Tuning a nanobody against the acyl carrier protein NodF, round by round

The target is the acyl carrier protein NodF from Hoeflea marina, possibly one domain of it: MRNQEIFETTRRIIAERAELDPASITHDTALADLDIHSLDLTEIIFDIEESFNIEVELDTVAAWEKLKTVDNIVALVAVLTGKDA
The binder is a nanobody, and its starting sequence is: QVQLQESGGGLVQPGGSLRLSCAASGSSDIILRMGWYRQTPGNQRELVATIRSSGRINYADSLKGRFTISRENAENTVYLQMNSLKPEDTAIYYCKYWFLTPLGDLEVYWGQGTQVTVSS

Predicted structure:
């Protein structure tokens, strides 16, 4: 339940910023394939933080290397929201 | 080198108001977001409010309606108007800035903090 809700919210946020149909976005979609500029990716992460009331630490190379697909984002959010429970 | 300077804190009675400010200097990088956090002894810093360069604002749920974040573009300054202050609002308030470097990296800076004390 939680991972499906996280995925649906994440796909909607990404689709809005990338101006895509949400249905075209899957768990395995690579963020690099969405032609998203770095500014838009940062705004997507800010949107996700606000949607889930979490704080994502993006100021390291390791953090960015972990966020290559939509499912990577979903997994990160699941961890961060579970930690706050 | 980025420097953030908070000001406007102090002692105030319950029900009173304070306006905090935080000015950024030392960088021509793009500011993506500015914000305020607060911290009591022995606890983690908690979100108060953020404002993006686009103007999008986010507040911690417990504080909406009493606190207003705003910014002044010409001065790279963010403000926090705090109304109807309660003793529970006593904390050190920190500003935080998110910058985008020319290489596309996100860099985050914290201010030194300003004390707000709400006491009769």
């Amino acid at each position: 339940m939680r991972n499906q809700e996280i995925f649906e919210t994440t796909r909607r946020i990404i689709a809005e910023r990338a101006e895509l149909d949400p249905a075209s976005i899957t768990h395995d979609t690579a963020l690099a394939d969405l032609d998203i500029h770095s500014l838009d990716l940062t705004e997507i992460i800010f949107d996700i933080e606000e949607s889930f009331n979490i704080e994502v630490e993006l100021d390291t190379v390791a953090a960015w290397e972990k966020l290559k697909t939509v499912d990577n984002i979903v997994a990160l959010v699941a961890v961060l929201t579970g930690k706050d429970a | 080198q980025v420097q953030l300077q908070e000001s406007g804190g102090g002692l105030v009675q319950p029900g009173g108001s304070l306006r905090l400010s935080c000015a950024a200097s030392g960088s021509s990088d793009i500011i993506l977001r500015m914000g305020w956090y607060r911290q009591t002894p022995g606890n983690q810093r908690e979100l108060v409010a953020t404002i993006r360069s686009s103007g999008r604002i986010n507040y911690a749920d417990s504080l909406k309606g009493r606190f207003t974040i705003s910014r002044e573009n010409a001065e790279n300054t963010v403000y926090l108007q705090m109304n109807s202050l309660k003793p529970e609002d006593t904390a050190i308030y920190y500003c935080k800035y998110w910058f985008l470097t020319p290489l596309g990296d996100l860099e985050v800076y914290w201010g030194q903090g300003t004390q707000v004390t709400v006491s009769s």

Residues are numbered sequentially along each chain as shown, not by an antibody scheme. Acyl carrier proteins ferry growing acyl chains between enzymes. All the structures here are models, and every verdict on binding is a computed estimate, not a measurement.

The target site is a helix with two characters. Leu39, Thr42 and Phe46 offer a mostly greasy strip, while Glu43, Asp47, Glu49 and Glu50 make it strongly acidic. Beside it lie a loop with Glu55, Leu58, Asp59 and Thr60, and then Val61 and Trp64 on another helix. Target Arg17 is a lone positive charge nearby.

In the starting model, the binder's Leu32 and Arg33 (CDR1) meet the helix, with Arg33 salt-bridged to Glu49. In CDR2, Arg52 and Arg56 pair with the acids and Asn58 rests on Glu50. In CDR3, Lys96 pairs with Glu55, Trp98 covers Phe46, Leu106 covers Leu58 and Val108 covers Asp59. Framework Tyr37 also contacts Glu55.

Each round edits the best design so far, and edits carry forward only if the result is predicted to bind better.

1. Round 1 makes three edits: Arg33 to Lys, Arg52 to Thr and Val108 to Asp. Arg33 packs on Phe46 and pairs with Glu49; Arg52 pairs with Glu43, Asp47 and Glu50; Val108 touches Asp59. Computed binding goes down sharply, and the starting design stands. The model settles on no reliable pose, so new contacts cannot be read. A likely factor is that neutral Thr52 cannot answer the acids as Arg52 did.

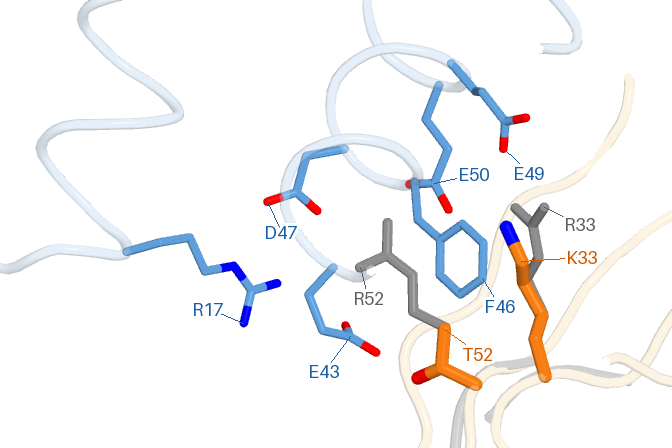
Arg52 to Thr and Arg33 to Lys near target Glu43, Asp47, Glu49 and Glu50, with the old side chains gray, the new ones orange, the target's residues blue, and the variant laid onto the earlier design's pose. In every panel, a dashed line is a polar contact in that particular model; the description keeps to bonds found in a majority of the models.

2. Round 2 combines Asn58 to Leu, Leu100 to Phe and Leu106 to Tyr. Asn58 rests on Glu50, Leu100 only grazes Leu39, and Leu106 packs on Leu58. The set is disfavored by the calculation, so none of it is kept. Yet Phe100 now covers Ser38 and Leu39, and Tyr106 reaches Thr42, Phe46, Leu58 and Trp64. Leu58 of the binder holds no steady contact, perhaps because a greasy side chain gains little beside acidic Glu50.

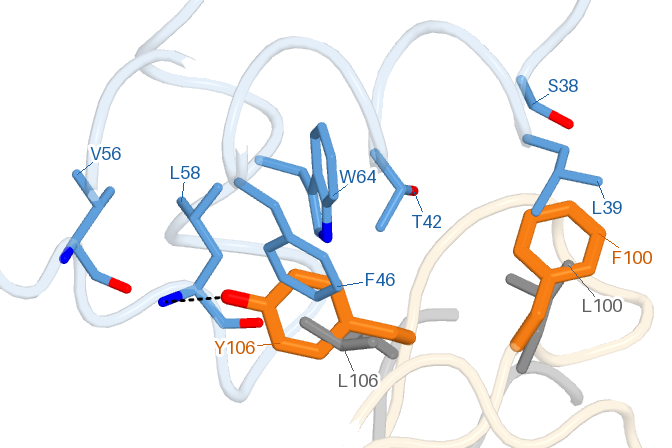
Leu106 to Tyr and Leu100 to Phe beside target Leu39, Thr42, Phe46, Leu58 and Trp64.

3. Round 3 takes three arginines at once: Arg33 to Leu, Arg52 to Leu and Arg56 to Ser. Together they pair with Glu43, Asp47, Glu49 and Glu50. Predicted affinity falls a long way, and the starting design remains the best. No dependable pose emerges. The probable reason is simple: three positive charges facing an acidic surface are gone.

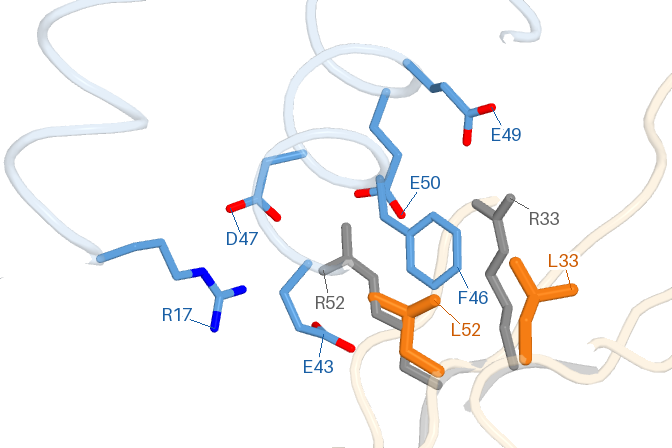
Arg52 to Leu and Arg33 to Leu near target Glu43, Asp47, Glu49 and Glu50, laid onto the earlier design's pose.

4. Round 4 changes two CDR3 residues, Leu100 to Trp and Leu106 to Ile. Leu100 grazes Leu39, and Leu106 packs on Leu58. This pair is computed to be favorable, and both edits carry forward. Trp100 covers Ser38 and Leu39, and Ile106 touches Thr42 as well as Leu58, although Leu32 loses Thr42 and Trp98 loses Phe46. The larger aromatic surface at 100 may help, but the two edits cannot be separated.

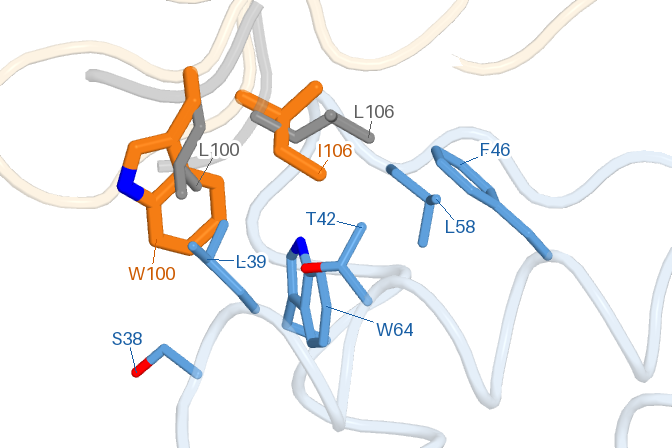
Leu106 to Ile and Leu100 to Trp beside target Ser38, Leu39, Thr42 and Leu58.

5. Round 5 pairs Arg33 to Thr with Asn58 to Asp. Arg33 holds Glu49 and packs on Phe46, while Asn58 rests on Glu50. The result is a large predicted loss, and the round 4 design stays in place. The pose is unreliable. Both edits shift the binder's charge toward negative against an acidic helix, which plausibly accounts for the drop.

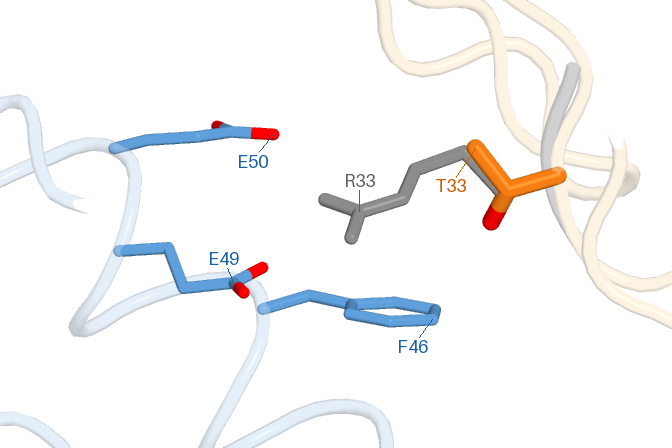
Arg33 to Thr near target Phe46, Glu49 and Glu50, laid onto the earlier design's pose.

6. Round 6 tries Leu32 to Asp and Glu107 to Val. Leu32 packs on Phe46, and Glu107 lies at the edge of contact with Asp59. Computed binding drops steeply, so neither edit is kept. Again the model gives no trustworthy pose. Asp32 probably suits the spot badly, as it swaps a greasy side chain for a negative one beside Phe46.

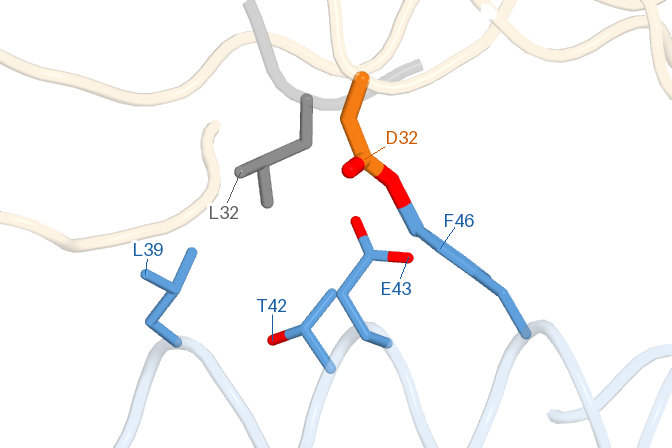
Leu32 to Asp near target Leu39, Thr42, Glu43 and Phe46.

7. Round 7 applies Arg52 to Thr, Asn58 to Arg and Ile106 to Leu. Arg52 pairs with Glu43, Asp47 and Glu50, Asn58 rests on Glu50, and Ile106 packs on Thr42 and Leu58. Strongly disfavored by the calculation, the set is dropped. With no clear pose, the cause is uncertain. The new Arg58 adds a positive charge but evidently does not make up for the other changes, among them the lost charge at 52.

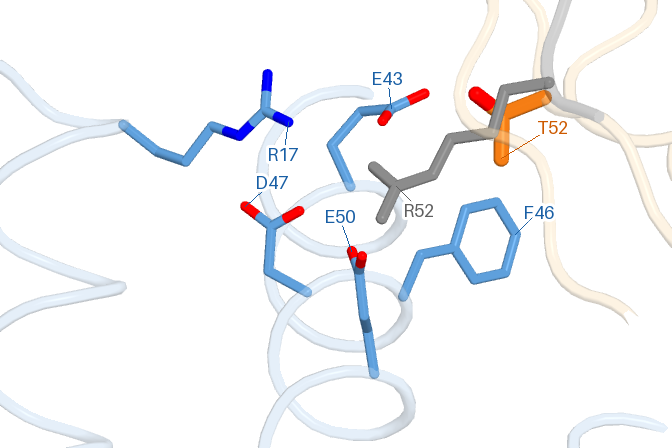
Arg52 to Thr near target Arg17, Glu43, Asp47 and Glu50.

8. Round 8 edits Asn58 to Glu and Trp100 to Arg. Asn58 rests on Glu50, and Trp100 packs on Ser38 and Leu39. Predicted affinity falls, and the best design so far is unchanged. Arg100 hydrogen-bonds to Thr42 but gives up the packing, and Arg56 loses its salt bridge to Asp47. Ile106 gains Trp64. A likely penalty is Glu58 sitting against Glu50, like charge on like.

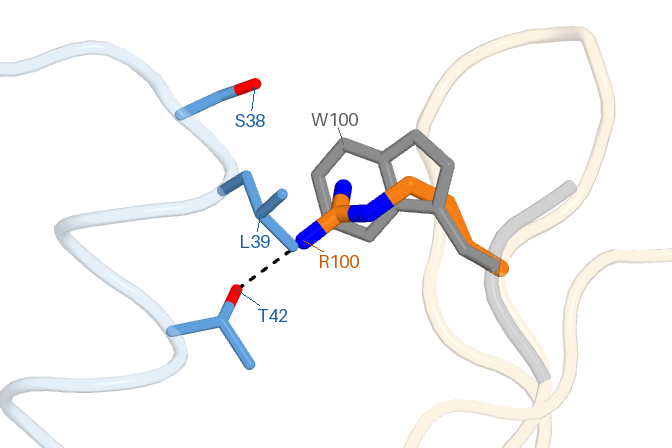
Trp100 to Arg beside target Ser38, Leu39 and Thr42.

9. Round 9 brings Arg33 to Pro, Arg52 to Lys and Val108 to Ile. The old residues pair with Glu49, pair with Glu43, Asp47 and Glu50, and pack on Asp59, respectively. The combination is computed to be very unfavorable and goes no further. No firm pose is available. Lys52 keeps its charge, whereas Pro33 has none to offer Glu49, a plausible weak point.

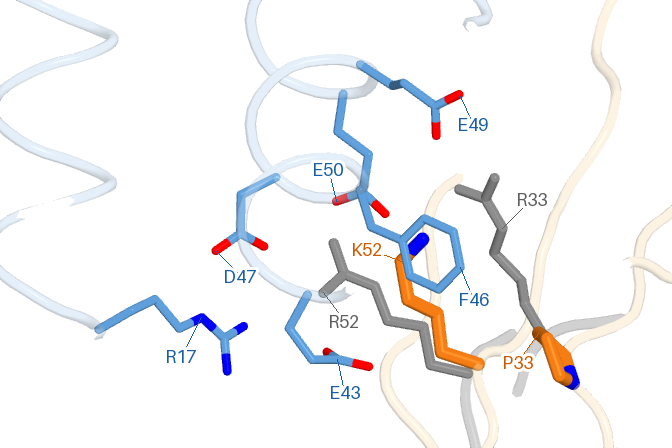
Arg52 to Lys and Arg33 to Pro near target Glu43, Asp47, Glu49 and Glu50, laid onto the earlier design's pose.

10. Round 10 makes Leu32 to Met and Arg56 to Lys. Leu32 packs on Phe46, and Arg56 pairs with Asp47 and Glu50. Computed binding is essentially level, so the best design so far is retained. Met32 spreads over Leu39, Thr42, Glu43 and Phe46, and Lys56 keeps both salt bridges. Preserved greasiness at 32 and charge at 56 fit this even result.

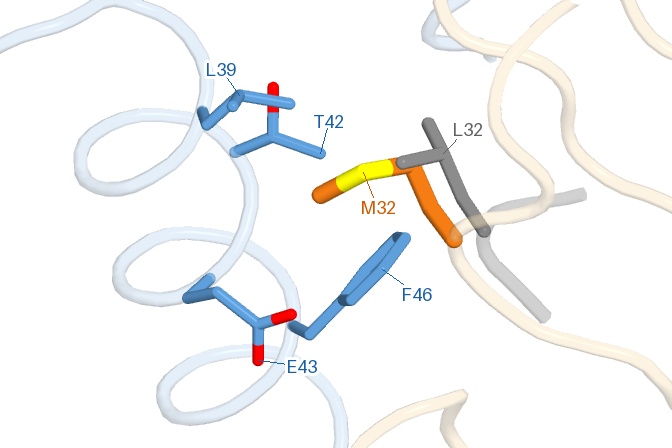
Leu32 to Met near target Leu39, Thr42, Glu43 and Phe46.

11. Round 11 uses Arg52 to Lys, Arg56 to Lys and Trp100 to Met. Arg52 pairs with Glu43, Asp47 and Glu50, Arg56 with the last two, and Trp100 packs on Ser38 and Leu39. There is a large predicted loss, and nothing is kept. Most contacts survive, including Met100's, but Lys52 no longer pairs with Glu43. That missing salt bridge may contribute, though the contacts hardly explain so large a fall.

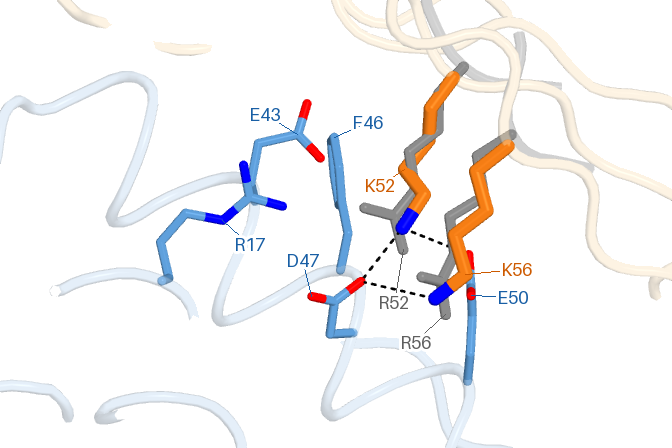
Arg52 to Lys and Arg56 to Lys near target Glu43, Asp47 and Glu50.

12. Round 12 joins Leu32 to Thr with Ile106 to Tyr. Leu32 packs on Phe46, and Ile106 on Thr42 and Leu58. Predicted affinity falls heavily, leaving the round 4 design in the lead. Thr32 touches Thr42 and Phe46, and Tyr106 adds Trp64. Trp100 trades Leu39 for Trp64, while Arg56 loses Asp47. That lost salt bridge may matter, but the contacts do not account for the size of the drop.

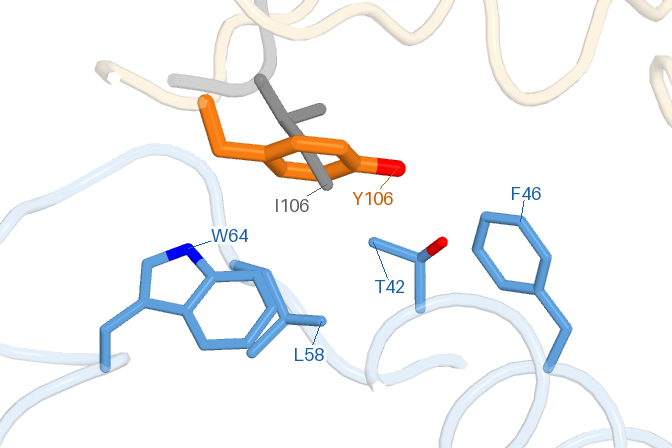
Ile106 to Tyr beside target Thr42, Phe46, Leu58 and Trp64.

13. Round 13 makes Leu32 to Ile and Glu107 to Asp. Leu32 packs on Phe46, and Glu107 has only a marginal touch on Asp59. The calculation sees no real difference, so the edits are not adopted. Ile32 still covers Phe46, Trp98 regains it, and Trp100 shifts its packing from Ser38 to His37 while hydrogen-bonding to Ser38. One greasy side chain replacing another at 32 probably explains the small effect.

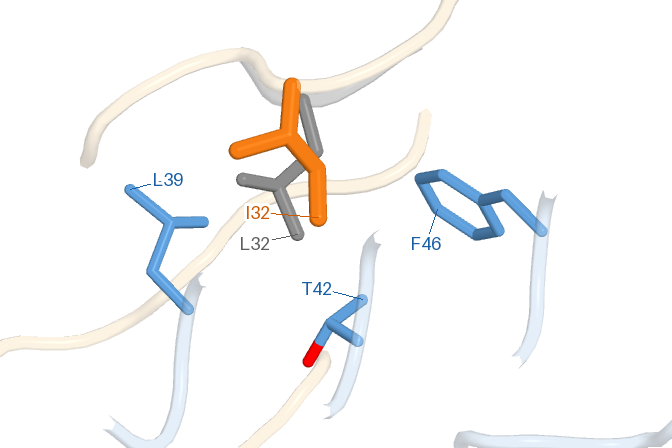
Leu32 to Ile near target Leu39, Thr42 and Phe46.

14. Round 14 rewrites CDR2 with Arg52 to Lys, Arg56 to Tyr and Asn58 to Pro. The arginines pair with Glu43, Asp47 and Glu50, and Asn58 rests on Glu50. Computed binding goes down by a wide margin, and the edits are discarded. The pose is not dependable. Tyr56 lacks the positive charge that Asp47 and Glu50 appear to favor.

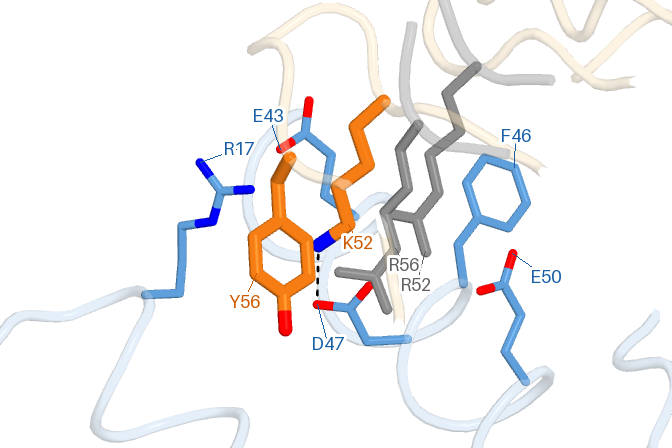
Arg52 to Lys and Arg56 to Tyr near target Glu43, Asp47 and Glu50.

15. Round 15 has Arg52 to Lys, Arg56 to Asn and Val108 to Leu. The arginines hold the same acids as before, and Val108 packs on Asp59. Heavily disfavored by the calculation, this version is set aside. No reliable contacts can be read. Asn56 is polar but uncharged, so it probably cannot replace the salt bridges of Arg56.

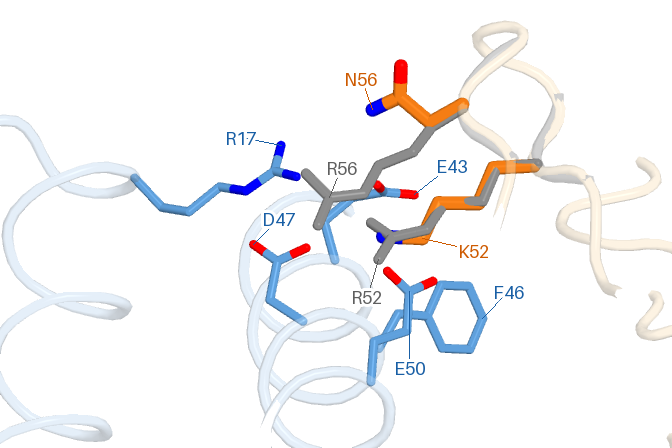
Arg52 to Lys and Arg56 to Asn near target Glu43, Asp47 and Glu50, laid onto the earlier design's pose.

16. Round 16 tests Arg33 to Asp with Trp100 to Tyr. Arg33 pairs with Glu49 and packs on Phe46, and Trp100 covers Ser38 and Leu39. The outcome is a large predicted loss, with the best design so far untouched. The model finds no convincing pose. Asp33 would set a negative charge near Glu49, a likely source of repulsion.

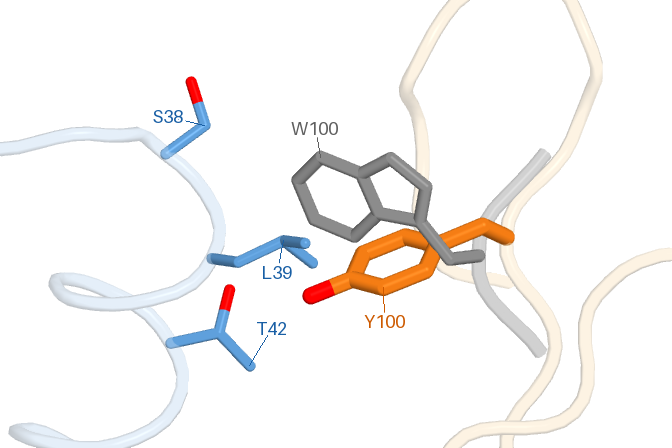
Trp100 to Tyr beside target Ser38, Leu39 and Thr42, laid onto the earlier design's pose.

17. Round 17 makes Arg33 to Val, Arg56 to Tyr and Asn58 to Tyr. Arg33 pairs with Glu49, Arg56 with Asp47 and Glu50, and Asn58 rests on Glu50. Predicted affinity plunges, and none of the edits stays. The pose cannot be trusted. Two positive charges are lost, which likely weakens the match to the acids.

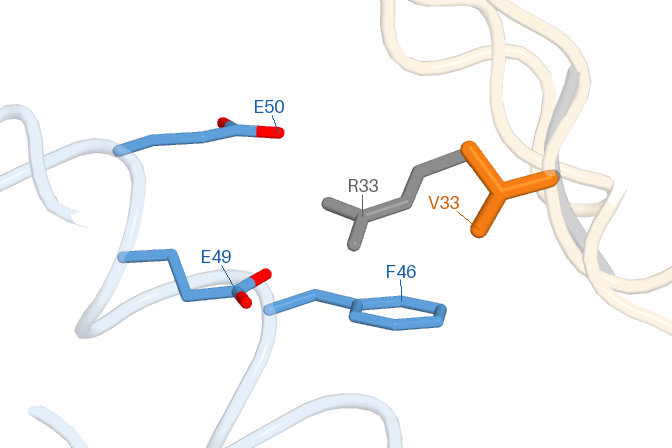
Arg33 to Val near target Phe46, Glu49 and Glu50, laid onto the earlier design's pose.

18. Round 18 edits Arg33 to Lys, Gly104 to Arg and Asp105 to Ile. Arg33 packs on Phe46 and pairs with Glu49; Gly104 and Asp105 have no steady target contact. Computed binding goes up, and all three edits carry forward. Lys33 keeps both old contacts, Arg104's backbone hydrogen-bonds to Trp64, and Ile105 packs on Asp59, Thr60, Val61 and Trp64. Val108 loses Asp59. New greasy contact from Ile105 is a plausible reason, though no edit is tested alone.

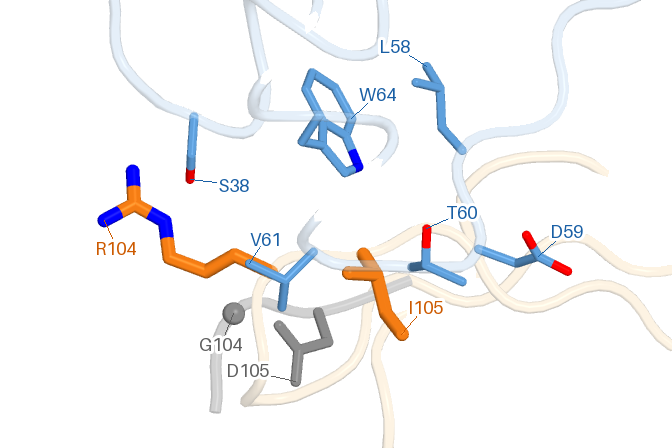
Asp105 to Ile and Gly104 to Arg beside target Asp59, Thr60, Val61 and Trp64.

19. Round 19 combines Arg52 to Thr, Arg104 to Gln and Ile106 to Leu. Arg52 pairs with Glu43, Asp47 and Glu50, Arg104's backbone bonds to Trp64, and Ile106 packs on Thr42, Phe46, Leu58 and Trp64. The trio is computed to be far less favorable, and the round 18 design stands. No sound pose results. The loss of positive charge at 52 is again a reasonable suspect.

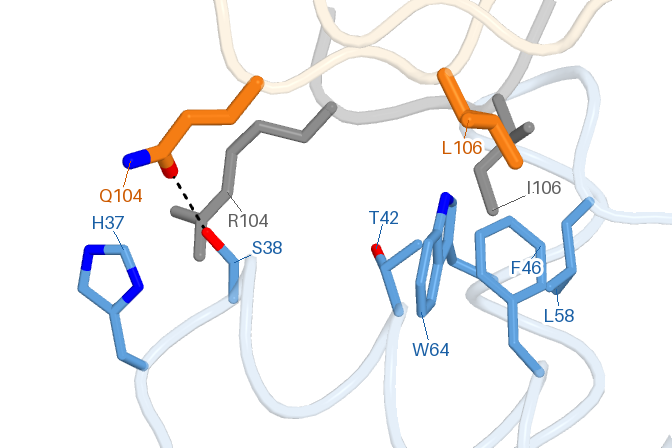
Ile106 to Leu and Arg104 to Gln beside target Thr42, Phe46, Leu58 and Trp64.

The overall best is the round 18 design, predicted to bind far better than the start. It carries Arg33 to Lys, Leu100 to Trp, Gly104 to Arg, Asp105 to Ile and Leu106 to Ile: QVQLQESGGGLVQPGGSLRLSCAASGSSDIILKMGWYRQTPGNQRELVATIRSSGRINYADSLKGRFTISRENAENTVYLQMNSLKPEDTAIYYCKYWFWTPLRIIEVYWGQGTQVTVSS

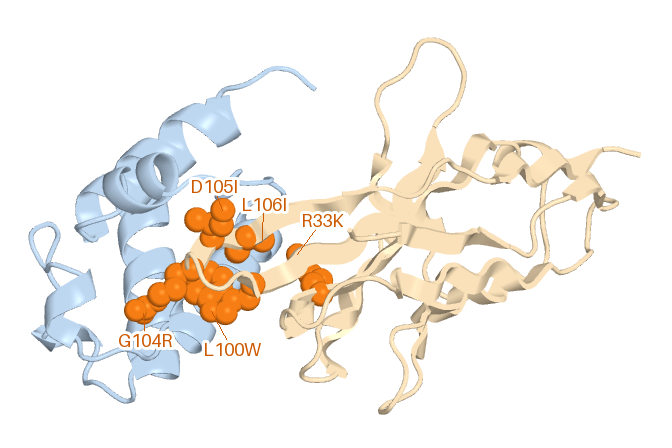
The whole final complex, with the target pale blue, the binder pale orange, and the side chains that differ from the start shown as orange spheres.

What this target wants, as far as the predictions show, is positive charge over its acidic helix and greasy surface beside it. At binder position 33, Arg and Lys both appear in leading designs, while every neutral or negative replacement comes with a large predicted loss. Position 52 favors Arg: Thr, Leu and even Lys appear only in sets that fall far. Position 56 wants a positive charge, and Lys seems an acceptable stand-in for Arg. These losses all come from combined edits, so the share of each stays uncertain.

Position 32 favors a greasy side chain: Leu, Met and Ile come out about level, while Asp and Thr sit in sets that fall far. At 100, Trp is favored over the other side chains tried, and Ile at 105 and 106 belongs to the best design, covering the Leu58 to Trp64 region. Asn58 is best left alone, since all its replacements accompany losses; acidic ones risk repelling Glu50. The predictions favor avoiding negative charge near the helix, and they caution that extra contacts alone do not guarantee better computed binding.